User: A phenylalanine sits on one of this target's helices, right where the binder lands. The target is large ribosomal subunit protein uL29, or possibly one domain of it, and the binder is an 86-residue minibinder.

Target: MNINDIRGLSDTEIKKKLEDAHKELFELRLKLSTRQLVNHRELPRVKNDIARILTVMRERELQIR

Starting binder: NKIKEILEEFLRENPTAASIFEEDANRGIKVMKENPEIFKKFIEEHKGGDALFLFIKTIIESIIDTYDEETAEIFRDLLRRLEEAQ

A model of the two together, with the target as the first chain:
Amino acid sequence: MNINDIRGLSDTEIKKKLEDAHKELFELRLKLSTRQLVNHRELPRVKNDIARILTVMRERELQIR
Amino acid sequence: NKIKEILEEFLRENPTAASIFEEDANRGIKVMKENPEIFKKFIEEHKGGDALFLFIKTIIESIIDTYDEETAEIFRDLLRRLEEAQ
Repeated sequence: MNINDIRGLSDTEIKKKLEDAHKELFELRLKLSTRQLVNHRELPRVKNDIARILTVMRERELQIR
Repeated sequence: NKIKEILEEFLRENPTAASIFEEDANRGIKVMKENPEIFKKFIEEHKGGDALFLFIKTIIESIIDTYDEETAEIFRDLLRRLEEAQ
């Protein structure tokens, strides 16, 4: 998910995306530690998604203030 | 338990970090409840004592990935201390 897609989300949508991504990251890390992770590309993808979501949320909070 | 002692001391000394850790730990517990087969294999693969450390490590790594750099550095230092006690 690119930064422009994230900037198009409402506050409600972006918070839900963040929560879902947090859960996915934790699940992927557990699968990795038990050698159940099939697609190793998913871990970096989710980490990047979270970082971009947090960046946009922080920018909105600081810019609005 | 050295892991537990280090974690408890850190959380006592860092109230804001303690709030962050508790929130992410609760999320991890929910994931484990929703995925009992993953939890079972996690315990089997890590033979008790290591399982506690690795669960805590998973929480800390999630925090490092999701919080600002100042917070992440604090938790990286904690993880280093825990790994040395392991």

How do they fit together?

Reply: That is target F26, which meets V31 from binder helix 2 and F55, T58 and I59 from helix 4. Binder helix 3 lies along target L30, K31, T34 and Q36. Salt bridges join binder R27 to target E19, and binder E61 and D65 to target R29. All structures and binding outcomes here are computed, not measured.

User: I'm thinking about F42->Y for the first trial. Is it worth it?

Reply: Not for binding; no change is expected. Binder F42, on helix 3, rests against target L30 and T34. Tyrosine adds a hydroxyl to the ring, but the modelled pose is too uncertain to show where it goes. The starting design remains the running best.

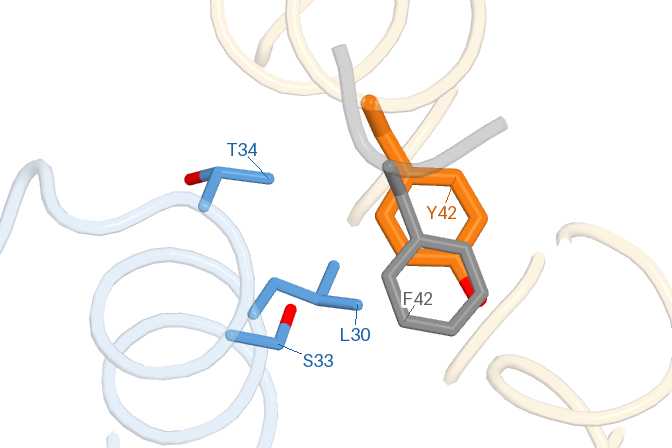
F42->Y near target L30, S33 and T34, with the old side chain gray, the new one orange and target residues blue. The close-ups each come from a single predicted structure, whose polar contacts are dashed; some don't hold up in repeat predictions, and the text doesn't count them.

User: What does F42->L do to binding?

Reply: Nothing notable; predicted binding holds steady. The smaller leucine loses target L30 and only grazes T34, so the ring's contacts seem dispensable in this design. F42 stays.

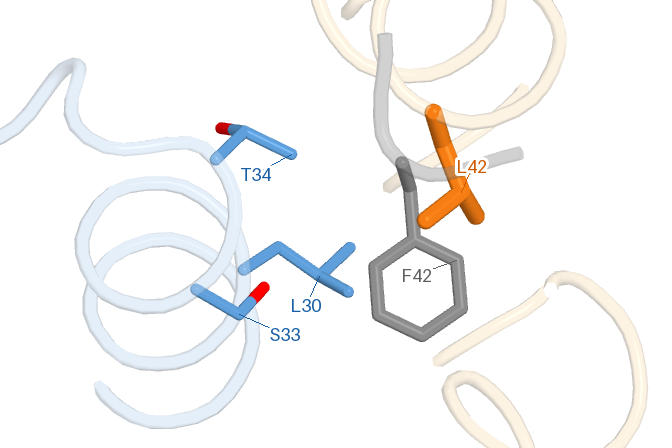
F42->L beside target L30, S33 and T34.

User: I'm tempted to skip T58->I. Would I miss a better binder?

Reply: Yes, keep it; it is predicted to bind better. Binder T58, on helix 4, touches target F26 and R29. Isoleucine keeps both and reaches L30 too. Trading a hydroxyl for more hydrocarbon probably suits this oily patch. This becomes the running best.

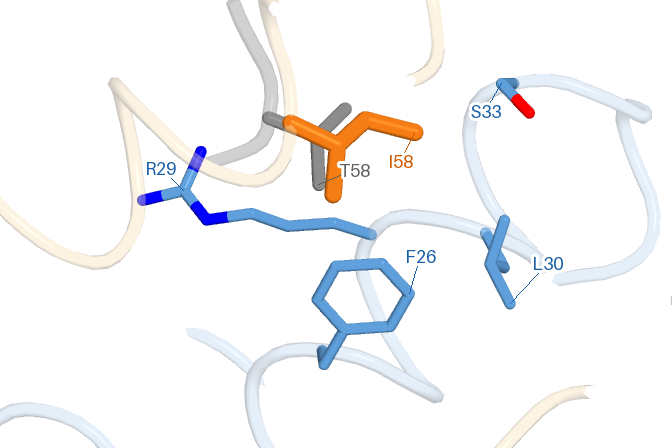
T58->I among target F26, R29, L30 and S33.

User: Is R27->D + E34->Y an upgrade over the running best?

Reply: No, it's a predicted downgrade. On binder helix 2, R27 forms a salt bridge with target E19, and E34 forms one with target K23. Neither replacement can keep its pairing, and aspartate could repel E19. With no reliable pose and both changed together, the cause stays uncertain. Both are dropped.

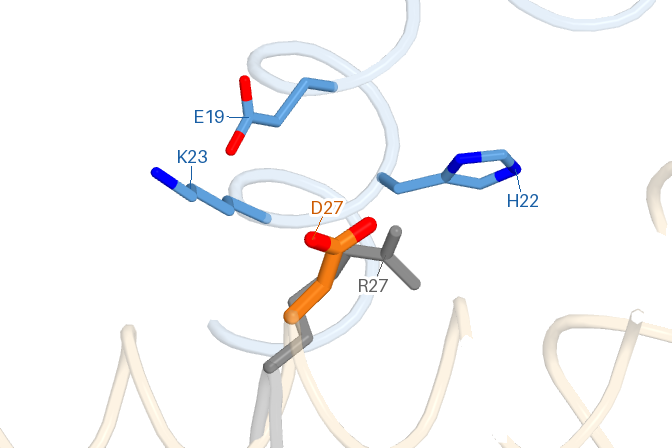
R27->D near target E19, H22 and K23.

User: Would K41->R be worthwhile?

Reply: Not for binding; it is expected to stay level. Binder K41, on helix 3, lies against target T34 and Q36, and arginine does likewise. One long, positive side chain apparently serves as well as the other, so K41 remains.

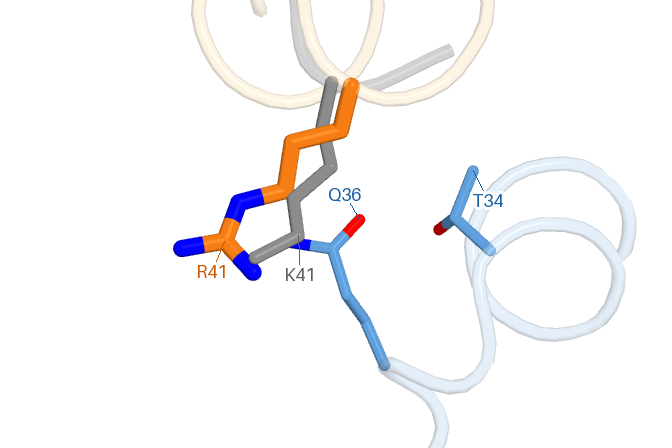
K41->R alongside target T34 and Q36.

User: How does S62->V affect binding?

Reply: It strengthens predicted binding. Binder S62, on helix 4, just brushes target L25 and R29, whereas valine settles against L25 and F26. A compact nonpolar side chain likely covers these hydrophobic residues better than serine can. V62 joins I58 in the running best.

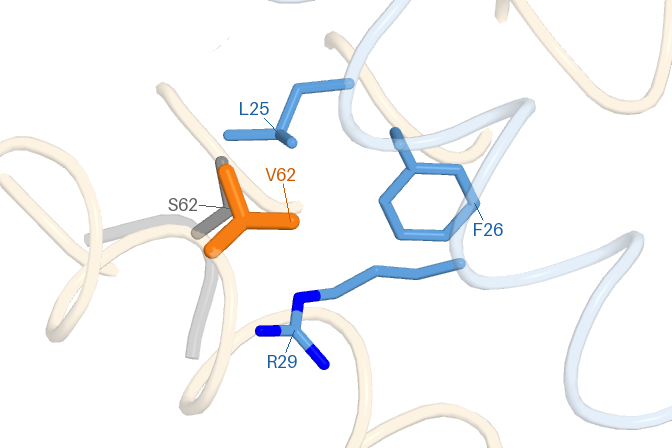
S62->V with target L25, F26 and R29.

User: Would I lose a better binder by leaving out E45->R + D65->F?

Reply: No, drop it; predicted binding declines. Binder D65, on helix 4, has salt bridges to target R29 and K47, while phenylalanine merely leans on K47. On helix 3, R45 keeps the contact with target T34 but brings positive charge close to R35. Either change could hurt, and a new hydrogen bond from binder R27 to target H22 evidently doesn't compensate.

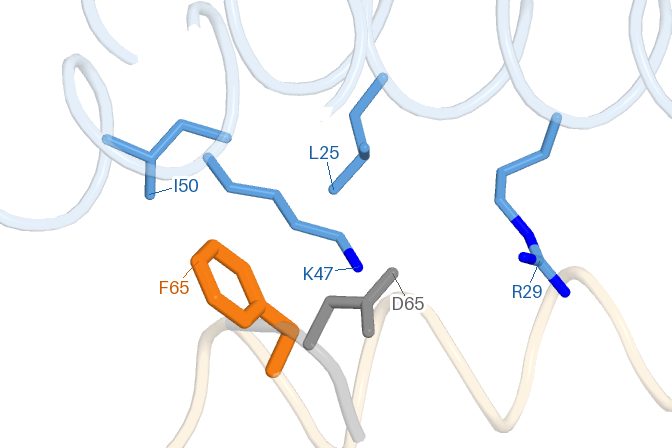
D65->F near target L25, R29, K47 and I50.

User: Does K41->R + E45->M improve on the running best?

Reply: No, the prediction is a sideways move. Binder R41 touches target T34 as well as Q36, and M45 extends from T34 to R35 without bringing a positive charge. The added contact at this polar edge seems to buy little, and neither substitution is kept.

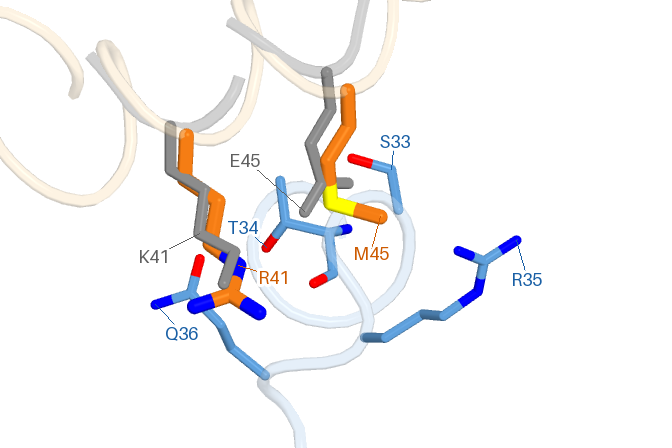
K41->R + E45->M along target S33, T34, R35 and Q36.

User: I'm considering G28->L + K30->E. Worth it?

Reply: Probably, yes. A gain in binding is predicted. Both sit on binder helix 2. G28 hardly reaches target F26, while leucine nestles against F26 and L30. Binder K30 has no consistent partner, while glutamate forms a salt bridge with target K23, though it also nears the negative E19.

The surroundings shift too. Binder D24 and R27 now meet target F26, and F42 meets S33, while binder F55 and I59 leave F26 and M32 leaves L30. Better hydrophobic coverage and the new charge pair are both plausible causes. Both substitutions enter the running best.

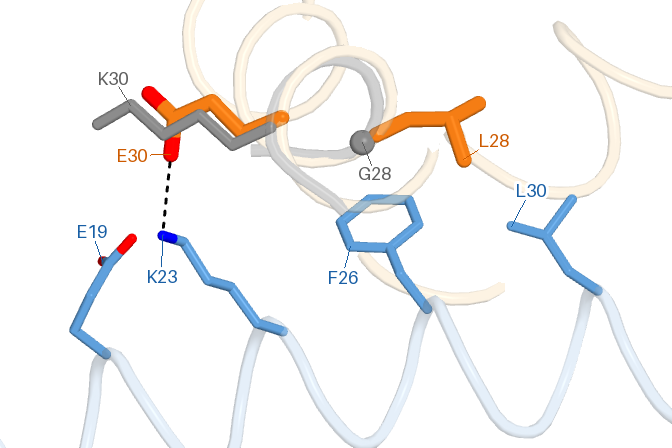
G28->L + K30->E facing target E19, K23, F26 and L30.

User: What happens to binding with K41->N + V62->I?

Reply: It weakens in the prediction. Binder N41 hydrogen-bonds to target Q36 but loses the T34 contact that lysine makes. Binder I62 keeps target L25 and F26 and adds R29. Asparagine may be too short or isoleucine too bulky; this trial can't separate them. K41 and V62 stay.

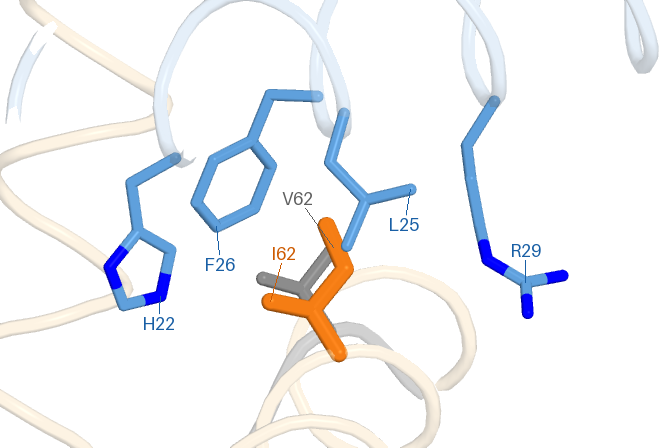
V62->I next to target H22, L25, F26 and R29.

User: If I pass over R27->Y, am I missing a better binder?

Reply: No, let it go; binding is expected to decline. Tyrosine preserves binder R27's contacts with target E19, H22 and F26 and adds K23, but it cannot form the salt bridge to E19. That suggests the charge matters more here than extra contact.

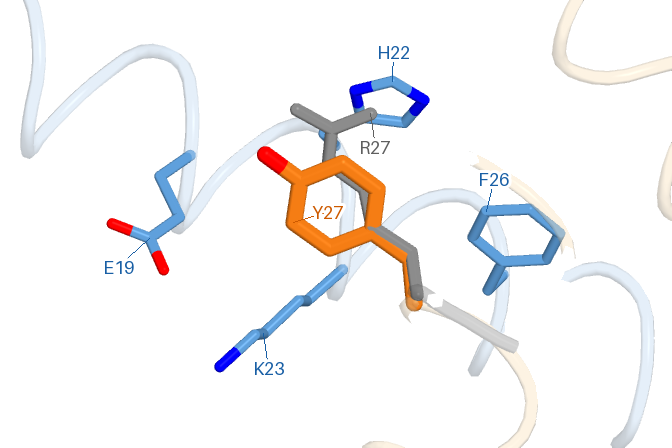
R27->Y against target E19, H22, K23 and F26.

User: Is E30->M an upgrade?

Reply: No, it's computed to be a sideways move. Methionine still lies against target K23, giving up both the salt bridge and the possible repulsion from target E19. Those effects may cancel, or both may be small. Binder E30 is retained.

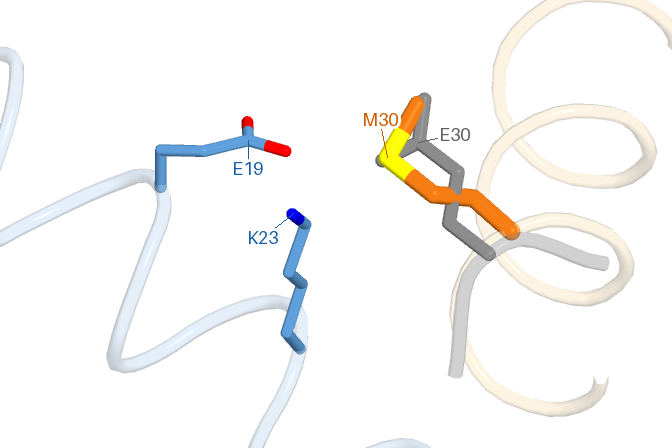
E30->M near target E19 and K23.

User: Is R27->Q + E45->K worth a try?

Reply: Probably not; binding is predicted to fall. Binder Q27 hydrogen-bonds to target H22 but loses E19, and binder D24 loses its hold on H22 and F26. Binder E45 has a salt bridge to target R35 in the running best, and lysine puts a like charge there instead. Both changes echo earlier setbacks, though their shares are unknown. Neither is adopted.

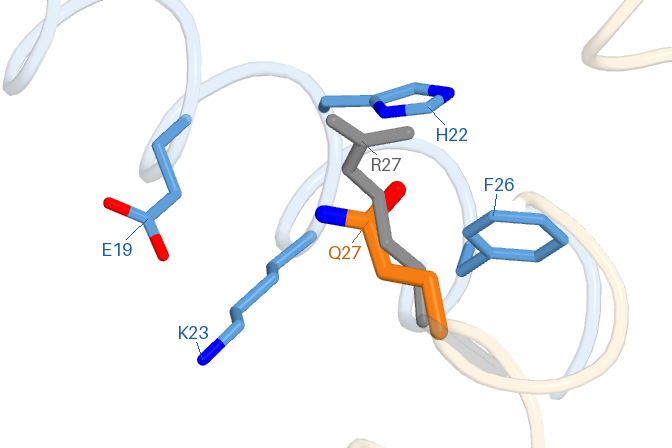
R27->Q with target E19, H22, K23 and F26.

User: What does E45->Q alone do to binding?

Reply: Nothing notable is predicted. Glutamine gives up the salt bridge to target R35, stays against T34 and hydrogen-bonds to its backbone. A negative charge therefore seems optional at this binder position. The running best keeps E45.

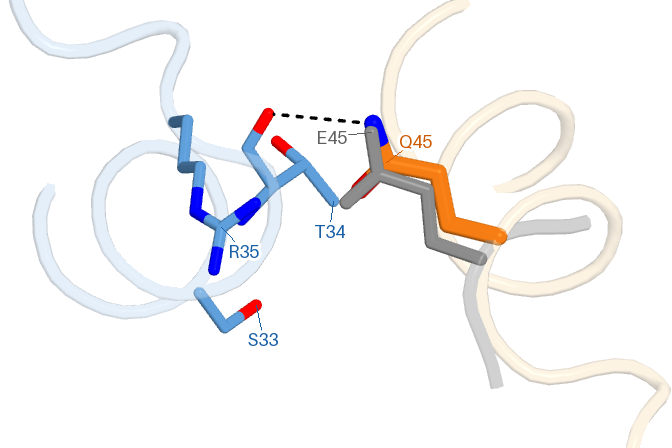
E45->Q beside target S33, T34 and R35.

User: I'm tempted to set L28->I aside. Would that cost me a better binder?

Reply: No, drop it; modelled binding declines. Isoleucine touches target F26 and L30 just as leucine does, but binder V31 loses target F26 and binder F42 loses target S33. Branching closer to the backbone may disturb how the neighbors fit, so shape seems to matter even at equal size.

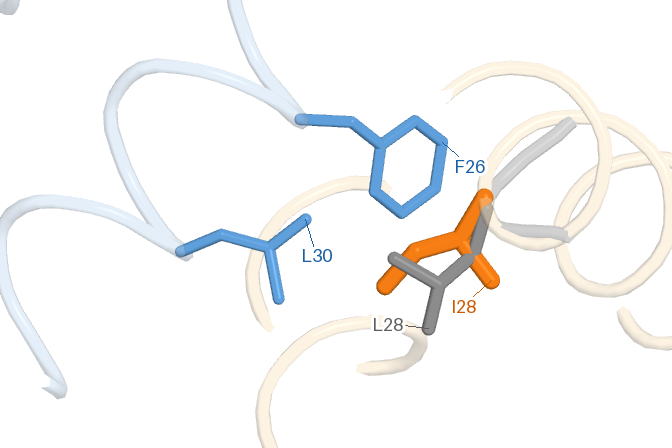
L28->I against target F26 and L30.

User: Is V62->N a step up from the running best?

Reply: No, it's a predicted step down. Asparagine stays against target L25 and F26 and gains a hydrogen bond to R29, but binder I58 loses target L30 and binder D24 loses its hydrogen bond to target H22. Like the original serine, a polar group probably suits this hydrophobic spot poorly. V62 stays.

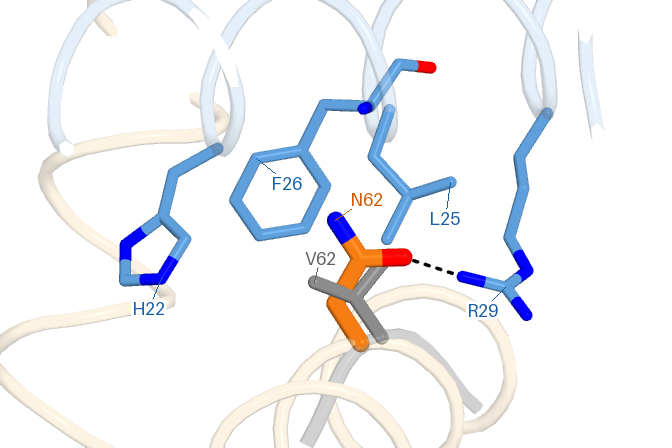
V62->N among target H22, L25, F26 and R29.

User: I'm thinking about D24->E + T66->V. Worth it?

Reply: Probably, yes; stronger binding is predicted. On binder helix 2, E24 keeps aspartate's hydrogen bond to target H22 but no longer touches F26. On helix 4, V66 meets target H22 and I50, as threonine does. The contacts don't explain the gain. Replacing a hydroxyl with a methyl beside I50 could help, as could glutamate's greater liking for helices. The pair goes into the running best.

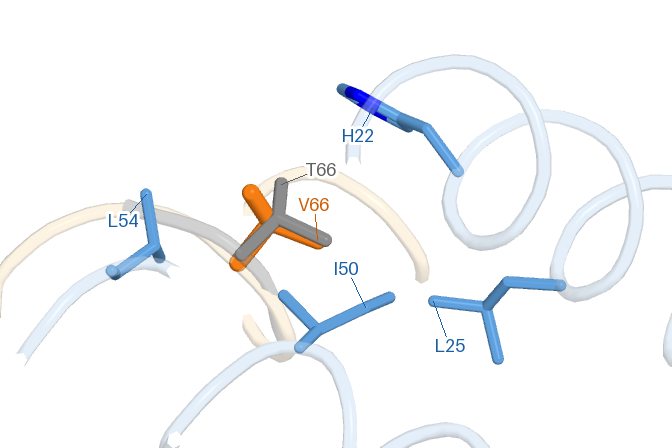
T66->V near target H22, L25, I50 and L54.

User: How does binding respond to E30->Q + E61->F?

Reply: It is predicted to weaken. Binder Q30 loses the salt bridge to target K23 and scarcely touches it. On helix 4, F61 lies against target R29 without glutamate's salt bridge, and binder I58 loses contact with R29. Since methionine is tolerated at position 30, E61->F is the likelier cause, though it isn't tested alone. Both glutamates stay.

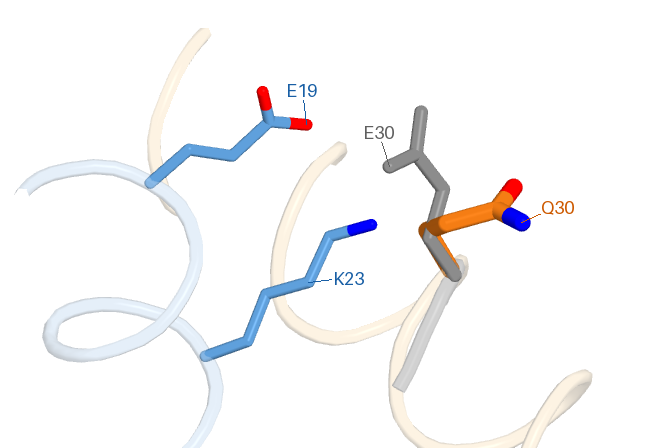
E30->Q near target E19 and K23.

User: Would dropping I38->S + K41->R mean missing a better binder?

Reply: No, drop it; predicted binding declines. Binder I38, on helix 3, rests on target L30 and K31, while serine makes no lasting contact. Binder R41 hydrogen-bonds to target Q36 but loses T34. K41->R is neutral in earlier designs, which points toward the loss of isoleucine's hydrophobic bulk.

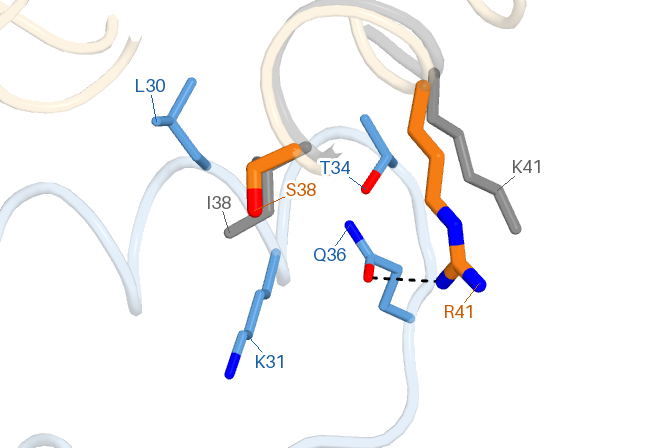
I38->S + K41->R with target L30, K31, T34 and Q36.

User: Which design is best overall?

Reply: The one carrying D24->E + G28->L + K30->E + T58->I + S62->V + T66->V. It is predicted to bind far better than the starting design, and its interface is modelled with confidence.

Final binder: NKIKEILEEFLRENPTAASIFEEEANRLIEVMKENPEIFKKFIEEHKGGDALFLFIKIIIEVIIDVYDEETAEIFRDLLRRLEEAQ

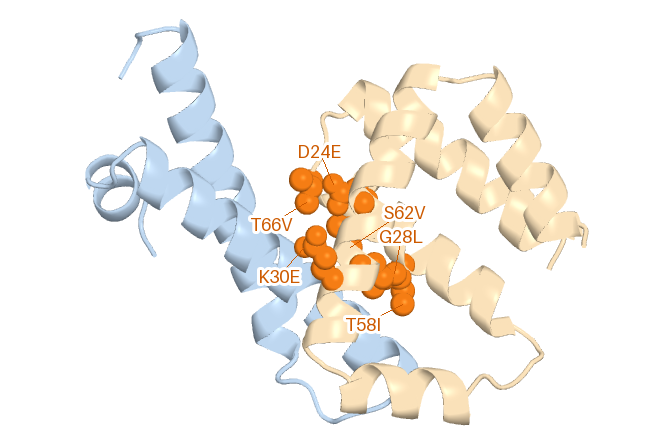
The whole final complex, with the target pale blue, the binder pale orange and side chains that differ from the start as orange spheres.

User: So what does this target want from a binder?

Reply: The predictions favor nonpolar side chains around target L25, F26 and L30, supplied by binder L28, V31, I58 and V62, and probably I38. Shape counts as well: leucine beats isoleucine at binder position 28, and valine beats serine and asparagine at 62. Binder V66 against target I50 and E24 bonded to target H22 are favored as a pair.

Around that patch, the predictions favor complementary charges. The clearest case is arginine at binder position 27, facing target E19. Keeping binder E61 and D65 by target R29 and K47, and binder E34 by target K23, also looks prudent, though that evidence comes from paired substitutions.

Binder positions 30, 41, 42 and 45 each tolerate some change. The changes to avoid are polar side chains on the hydrophobic patch, aromatic rings in place of the salt bridges, and probably positive charge at binder position 45, next to target R35.